# Shaping a minibinder against a PadR family regulator

Our target is a transcriptional regulator of the PadR family, or possibly one domain of it. The site we are looking at spans helices, strands and loops, and mixes aromatic side chains with charged ones.

Here is the target: MAKSTTLLQGTLDLLILHSLGRGPLHGYAIAQTIHLLSDEVLTVEEGSLYPALYRLELDGALSSSWGLSENNRKAKYYEITRRGRKLIADQHQAWDRLSAAVDRVLARQPQ

And here is our starting minibinder, 76 residues long: QRRLSRRQRAIEKAMRKIESQIDDEEFKRFLREALERGEDIDTFQRKVITTDPRFSALFFRFEEELFDIFEAVERA

Predicted complex (target, then binder):
């Protein structure tokens, strides 16, 4: 696996915001959602998740509050904002352009 | 035998509890200093995130215990 933290960071933001589309989640649940939706291919490391959540909160894409999880454990919950929803659309378009470009490179013969 | 303030006793109790669960001496010192300053958990989390990815991972793993600790010290 390439050193994907920077590349995954941009992709990670999109995946985090998408995982919150159906309501607030605490951090573990966000990571689980990404893992499960990717058929267990993507594993979000703890050391990468919180910096991304904090940065997204500073950017106004998320808000957070403390609450109780389904197991009656205290956890910080994150909720997507209106700005966050707009960012999903923009980042999804950017991803579509990037993935198509990568596919074209891989499908063509180098000279 | 020294008599500690109620808050100082809460801090010592919190540190003993974490001692059994977290082996990272640097993180424990960072936590103790934050509690002694009267820092709230959200400010502590922010500083953890900007200090070291290892600290972020520890915060996430022990999120509930840390929440309870900060609440207990605040109420002391």
């Amino acid at each position: 696996m390439a050193k994907s933290t920077t590349l995954l960071q941009g992709t990670l933001d999109l995946l985090i915001l998408h995982s919150l589309g159906r309501g607030p989640l605490h951090g573990y649940a966000i990571a689980q959602t990404i893992h499960l939706l990717s058929d267990e291919v993507l594993t979000v490391e703890e050391g990468s998740l919180y910096p991304a959540l904090y940065r997204l909160e500073l950017d106004g894409a998320l808000s957070s509050s403390w609450g109780l999880s389904e197991n009656n454990r205290k956890a910080k919950y994150y909720e997507i904002t209106r700005r966050g929803r707009k960012l999903i659309a923009d980042q999804h378009q950017a991803w579509d352009r990037l993935s198509a470009a990568v596919d074209r490179v891989l499908a063509r013969q180098p000279q | 035998q020294r008599r500690l303030s109620r808050r100082q006793r809460a801090i010592e109790k919190a540190m003993r509890k974490i001692e059994s669960q977290i082996d990272d001496e640097e993180f424990k010192r960072f936590l103790r200093e934050a509690l002694e300053r009267g820092e709230d958990i959200d400010t502590f989390q922010r500083k953890v995130i900007t200090t070291d990815p290892r600290f972020s991972a520890l915060f996430f793993r022990f999120e509930e215990e840390l929440f309870d600790i900060f609440e207990a010290v605040e109420r002391a």

The binder's third helix lies against target Y50, P51, Y54, W66 and K76. Its fourth runs from target Y28 and E46, past Y50 and W66, to R73 and K74. All structures and binding outcomes here are computational predictions, not experimental measurements. In each round we mutate the best design so far, which we call the template, and compare the result with it.

## 1. E63V

We begin with E63V, which ranks worse than the starting design. From the fourth helix, the glutamate hydrogen bonds to target Y50 and the backbone of K76, and rests against W66, A75 and K76. Valine's side chain cannot make those bonds, a plausible cost, but the variant has no reliable pose for us to inspect.

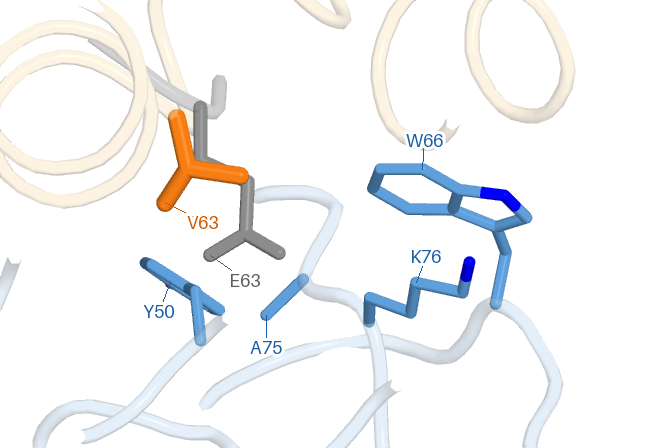
Binder E63V, with the old side chain in gray, the new one in orange, and target Y50, W66, A75 and K76 in blue. Each close-up shows one of several predicted models, with close polar atoms joined by dashes; the text counts only contacts that most of the models share.

## 2. A57I

A57I leaves the ranking about where it was. Alanine and isoleucine both touch target E46 from the fourth helix, so the added bulk finds no new partner. Binder E64 also loses its hydrogen bond to the backbone of target K74. We keep alanine.

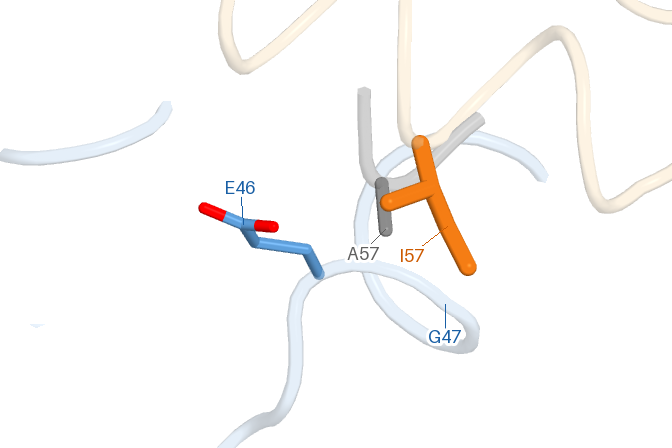
Binder A57I beside target E46 and G47.

## 3. E64S and F67D

Together, E64S and F67D are predicted to diminish binding. In the template's fourth helix, E64 forms a salt bridge with target R73, while F67 covers target W66 and K74. Serine gives up the charge and aspartate the hydrophobic surface. Either could matter, but the variant cannot be placed with confidence, and we keep neither.

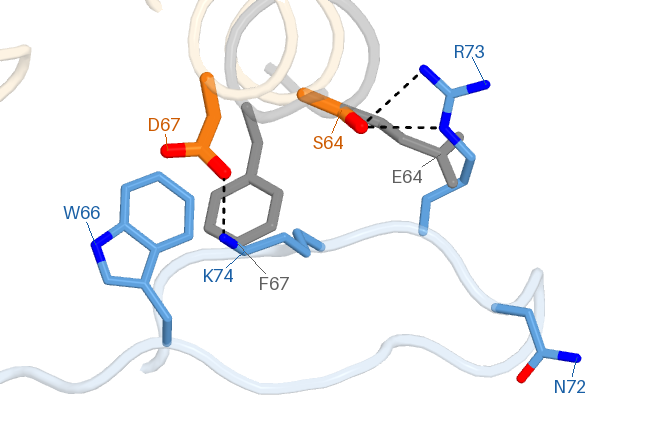
Binder E64S and F67D with target W66, N72, R73 and K74.

## 4. F67L

With F67L, predicted binding is essentially unchanged. Leucine meets target W66 and K74 just as phenylalanine does, which suggests that this position can do without an aromatic ring. The starting design remains our template.

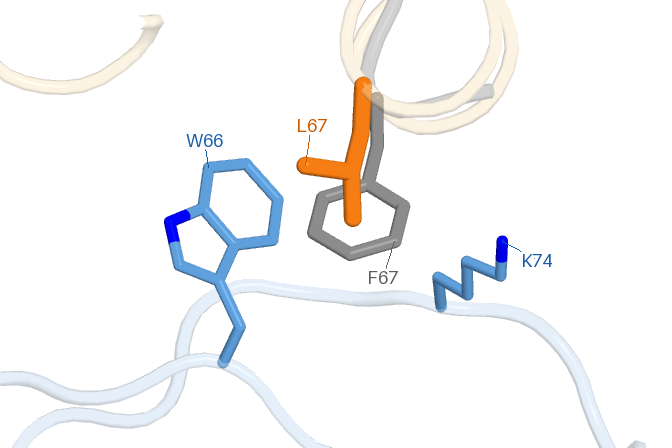
Binder F67L beside target W66 and K74.

## 5. F67I

Next is F67I, which ranks better and becomes the template. Its target partners are still W66 and K74, but contacts shift elsewhere. Binder D42 gains packing against target W66, binder S56 reaches target P51, and binder D68 forms a salt bridge with target R73. Meanwhile, binder F59 and F60 lose contact with target W66 and G27, respectively, and binder E63 also leaves W66.

Isoleucine and leucine are the same size, so shape is the likely difference: branching near the backbone may seat the helix differently.

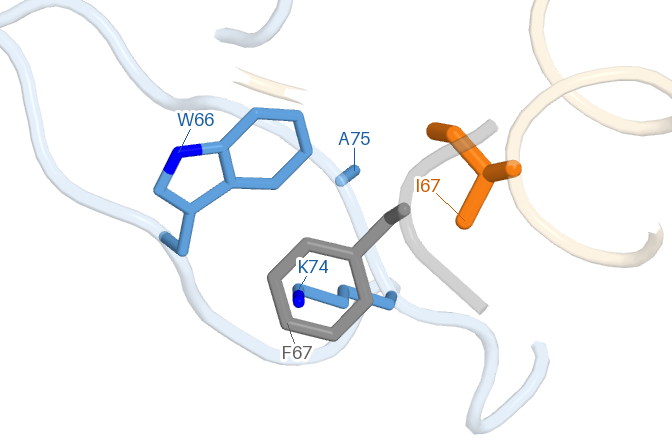
Binder F67I with target W66, K74 and A75.

## 6. A57Y

A57Y ranks far worse, and we discard it. The template's alanine sits against target E46, while the tyrosine variant yields no dependable pose. Since isoleucine is tolerated on the earlier template, we might infer room for moderate bulk but not for a long, rigid aromatic side chain.

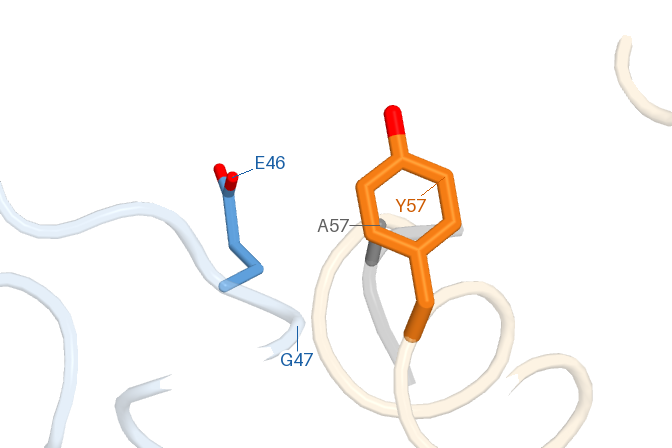
Binder A57Y near target E46 and G47.

## 7. E71R

Farther along the fourth helix, E71R is predicted to diminish binding sharply. The glutamate lies against target K74, so arginine would bring positive charge toward that lysine and its neighbor R73. Repulsion is a reasonable guess, though we have no trustworthy pose to confirm it. The template stands.

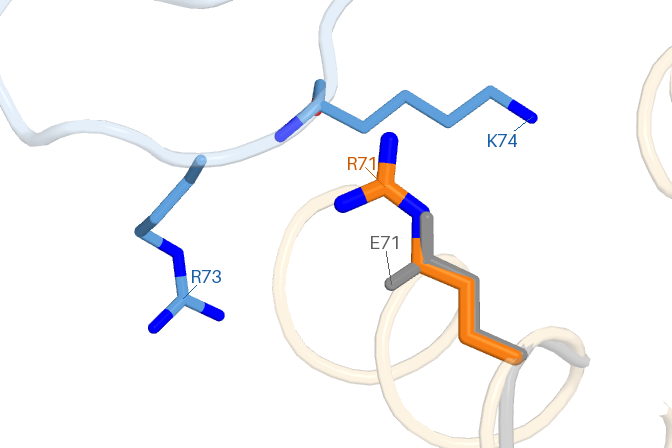
Binder E71R, laid onto the earlier design's pose, with target R73 and K74.

## 8. F59L, E63M and E65L

The fourth-helix combination F59L, E63M and E65L ranks worse and is dropped. Leucine at binder position 59 keeps the contact with target Y50. Methionine at 63 loses the hydrogen bond to that tyrosine and only grazes it and target W66, while position 65 loses its faint contact with target R73. Binder Q45 does gain a hydrogen bond to target Y78. The lost bond to Y50 echoes round 1, but we cannot blame one mutation alone.

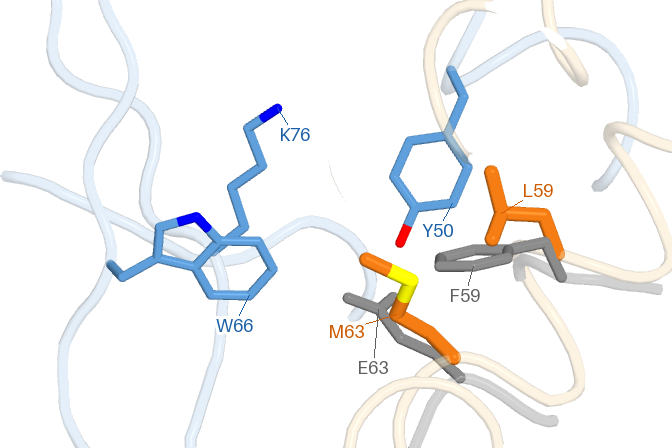
Binder E63M and F59L with target Y50, W66 and K76.

## 9. E71W

Next is E71W, which is predicted to diminish binding. Where glutamate rests on target K74, tryptophan finds no lasting contact. Perhaps its double ring cannot settle into the available space. We stay with the template.

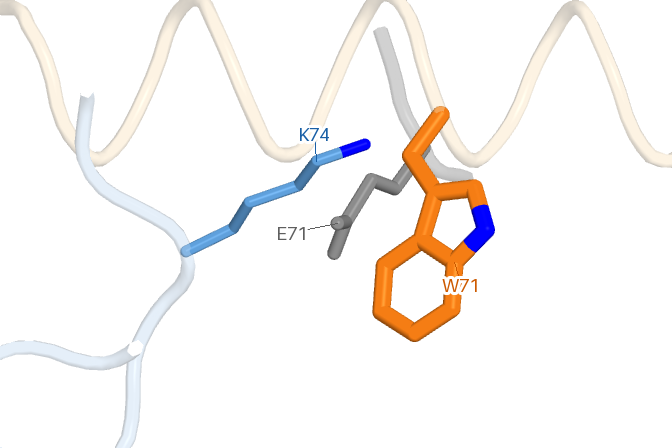
Binder E71W and target K74.

## 10. Q45M and I49V

On the third helix, Q45M and I49V together are predicted to boost binding. Glutamine offers a hydrogen bond to target K76, whereas methionine nestles against target Y50, W66 and K76. Valine retains isoleucine's contacts with target Y50, P51 and Y54.

A flexible, nonpolar side chain should suit aromatic rings and the hydrocarbon stem of a lysine. That makes methionine an attractive explanation, but the result belongs to the pair, and both go forward.

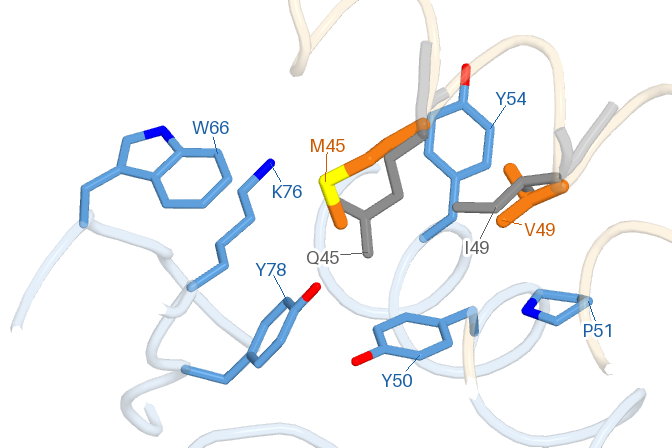
Binder Q45M and I49V with target Y50, P51, Y54, W66, K76 and Y78.

## 11. A57L, F60A and D68N

With A57L, F60A and D68N, the design ranks far worse. Binder F60 reaches from the fourth helix to target Y28, A31, E46, L49 and Y50, and alanine keeps only E46 and Y50. Asparagine at binder position 68 reduces the salt bridge with target R73 to a glancing touch. Leucine at 57 contacts target G47 as well as E46. Lost ring packing and lost charge pairing may both contribute, and we keep none of these mutations.

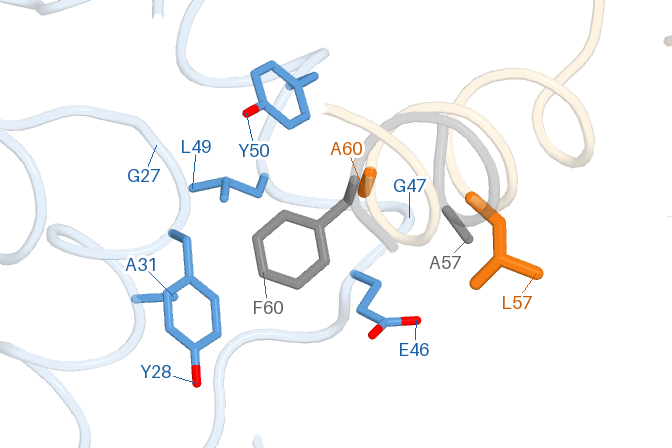
Binder F60A and A57L with target G27, Y28, A31, E46, G47, L49 and Y50.

## 12. E71F

E71F ranks better and joins the template. Phenylalanine gives up the salt bridge that glutamate now makes with target K74, but it stays against that lysine and also reaches target W66. Recall that arginine ranks far worse here and tryptophan worse, albeit on an earlier template. The position seems to reward an uncharged ring of the size that fits against W66.

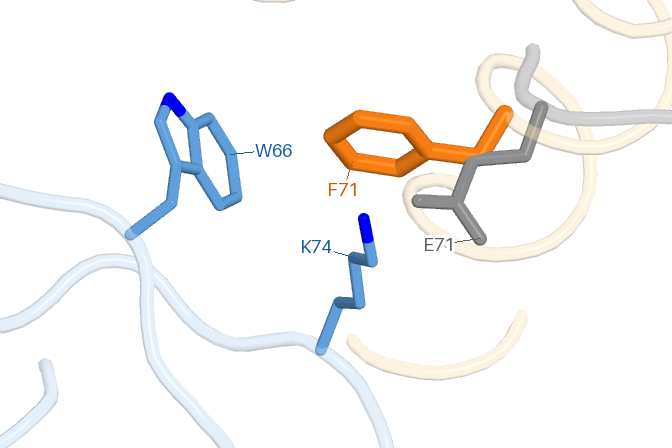
Binder E71F beside target W66 and K74.

## 13. A34S, R46K and E65D

As a group, A34S, R46K and E65D are predicted to boost binding, so all are carried forward. Binder position 34, on the second helix, has no persistent target contact before or after. Lysine at 46, on the third, leans on target Y54 as arginine does. Aspartate at 65 turns a marginal contact with target R73 into a salt bridge. That bridge is the most visible gain, although this round does not isolate its effect.

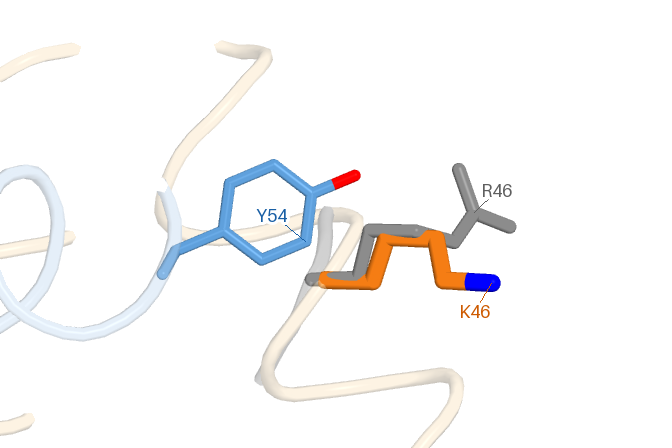
Binder R46K beside target Y54.

## 14. K46A

K46A makes no appreciable difference to the ranking. Alanine still touches target Y54, suggesting that neither a long side chain nor a positive charge is essential here. The template keeps its lysine.

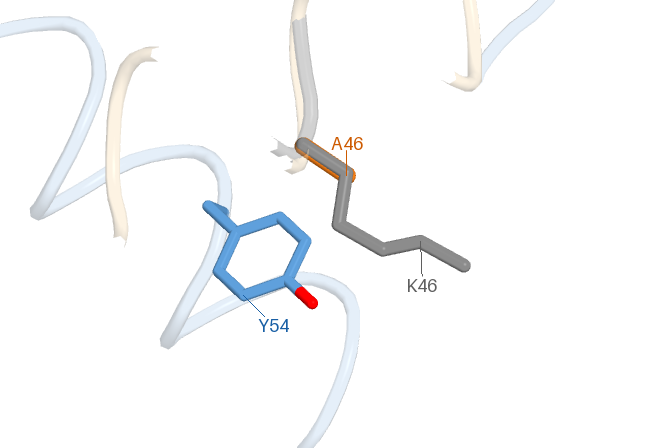
Binder K46A beside target Y54.

## 15. P53R and I67R

Pairing P53R with I67R is predicted to diminish binding greatly, and neither is kept. Early in the fourth helix, proline only brushes target G47, while arginine forms a salt bridge with target E45 and a hydrogen bond to target S48. Arginine at binder position 67 keeps target W66, adds A75, and swaps packing on K74 for a hydrogen bond to its backbone. Binder M45, however, loses contact with target W66.

So new polar contacts need not help. Disturbed packing around W66, or positive charge near K74, may outweigh them, and replacing the proline could also matter.

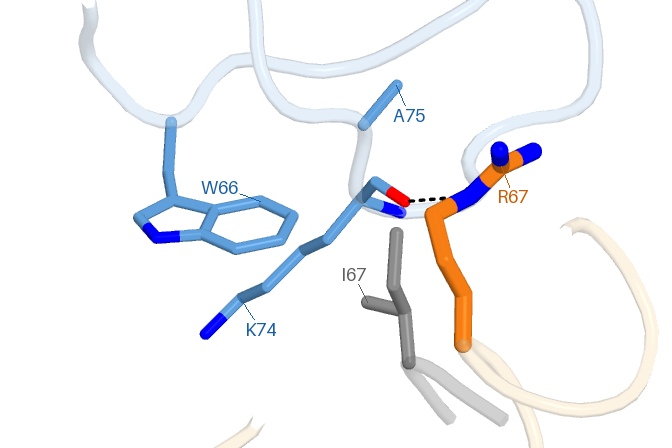
Binder I67R with target W66, K74 and A75.

## 16. M45E and I67R

M45E with I67R ranks far worse, leaving the template unchanged. Binder M45 lies against target Y50, W66 and K76, and binder I67 against target W66 and K74. Both mutations put charge where nonpolar side chains flank the tryptophan. That is probably costly, but no credible pose emerges to show us the new contacts.

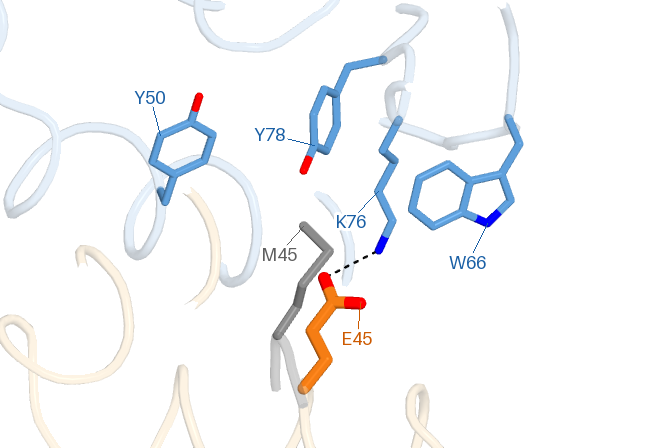
Binder M45E with target Y50, W66, K76 and Y78.

## What this target wants

The best design overall comes from round 13 and carries A34S, Q45M, R46K, I49V, E65D, F67I and E71F. It ranks far better than the start, and its interface is predicted with confidence.

Here is its sequence: QRRLSRRQRAIEKAMRKIESQIDDEEFKRFLRESLERGEDIDTFMKKVVTTDPRFSALFFRFEEDLIDIFFAVERA

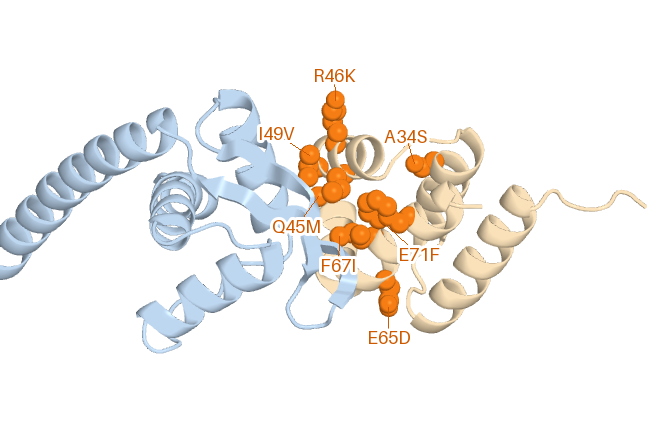
The final complex, with the target in pale blue, the binder in pale orange, and side chains that differ from the start as orange spheres.

The predictions favor well-fitted nonpolar side chains around target W66: methionine at binder position 45, isoleucine at 67 and phenylalanine at 71, alongside I41. Around target Y50, they favor keeping binder V49, F59 and F60 for packing and E63 for its hydrogen bond, though several of these preferences rest on combined mutations.

They also favor complementary charges, with binder E64, D65 and D68 facing target R73, binder D42 facing target K76, and binder R61 facing target E46. Binder position 46 appears forgiving.

Finally, the predictions argue against tyrosine at binder position 57, valine at 63, and arginine or tryptophan at 71. Less directly, they warn against shrinking F60 or putting charge at 45 and 67.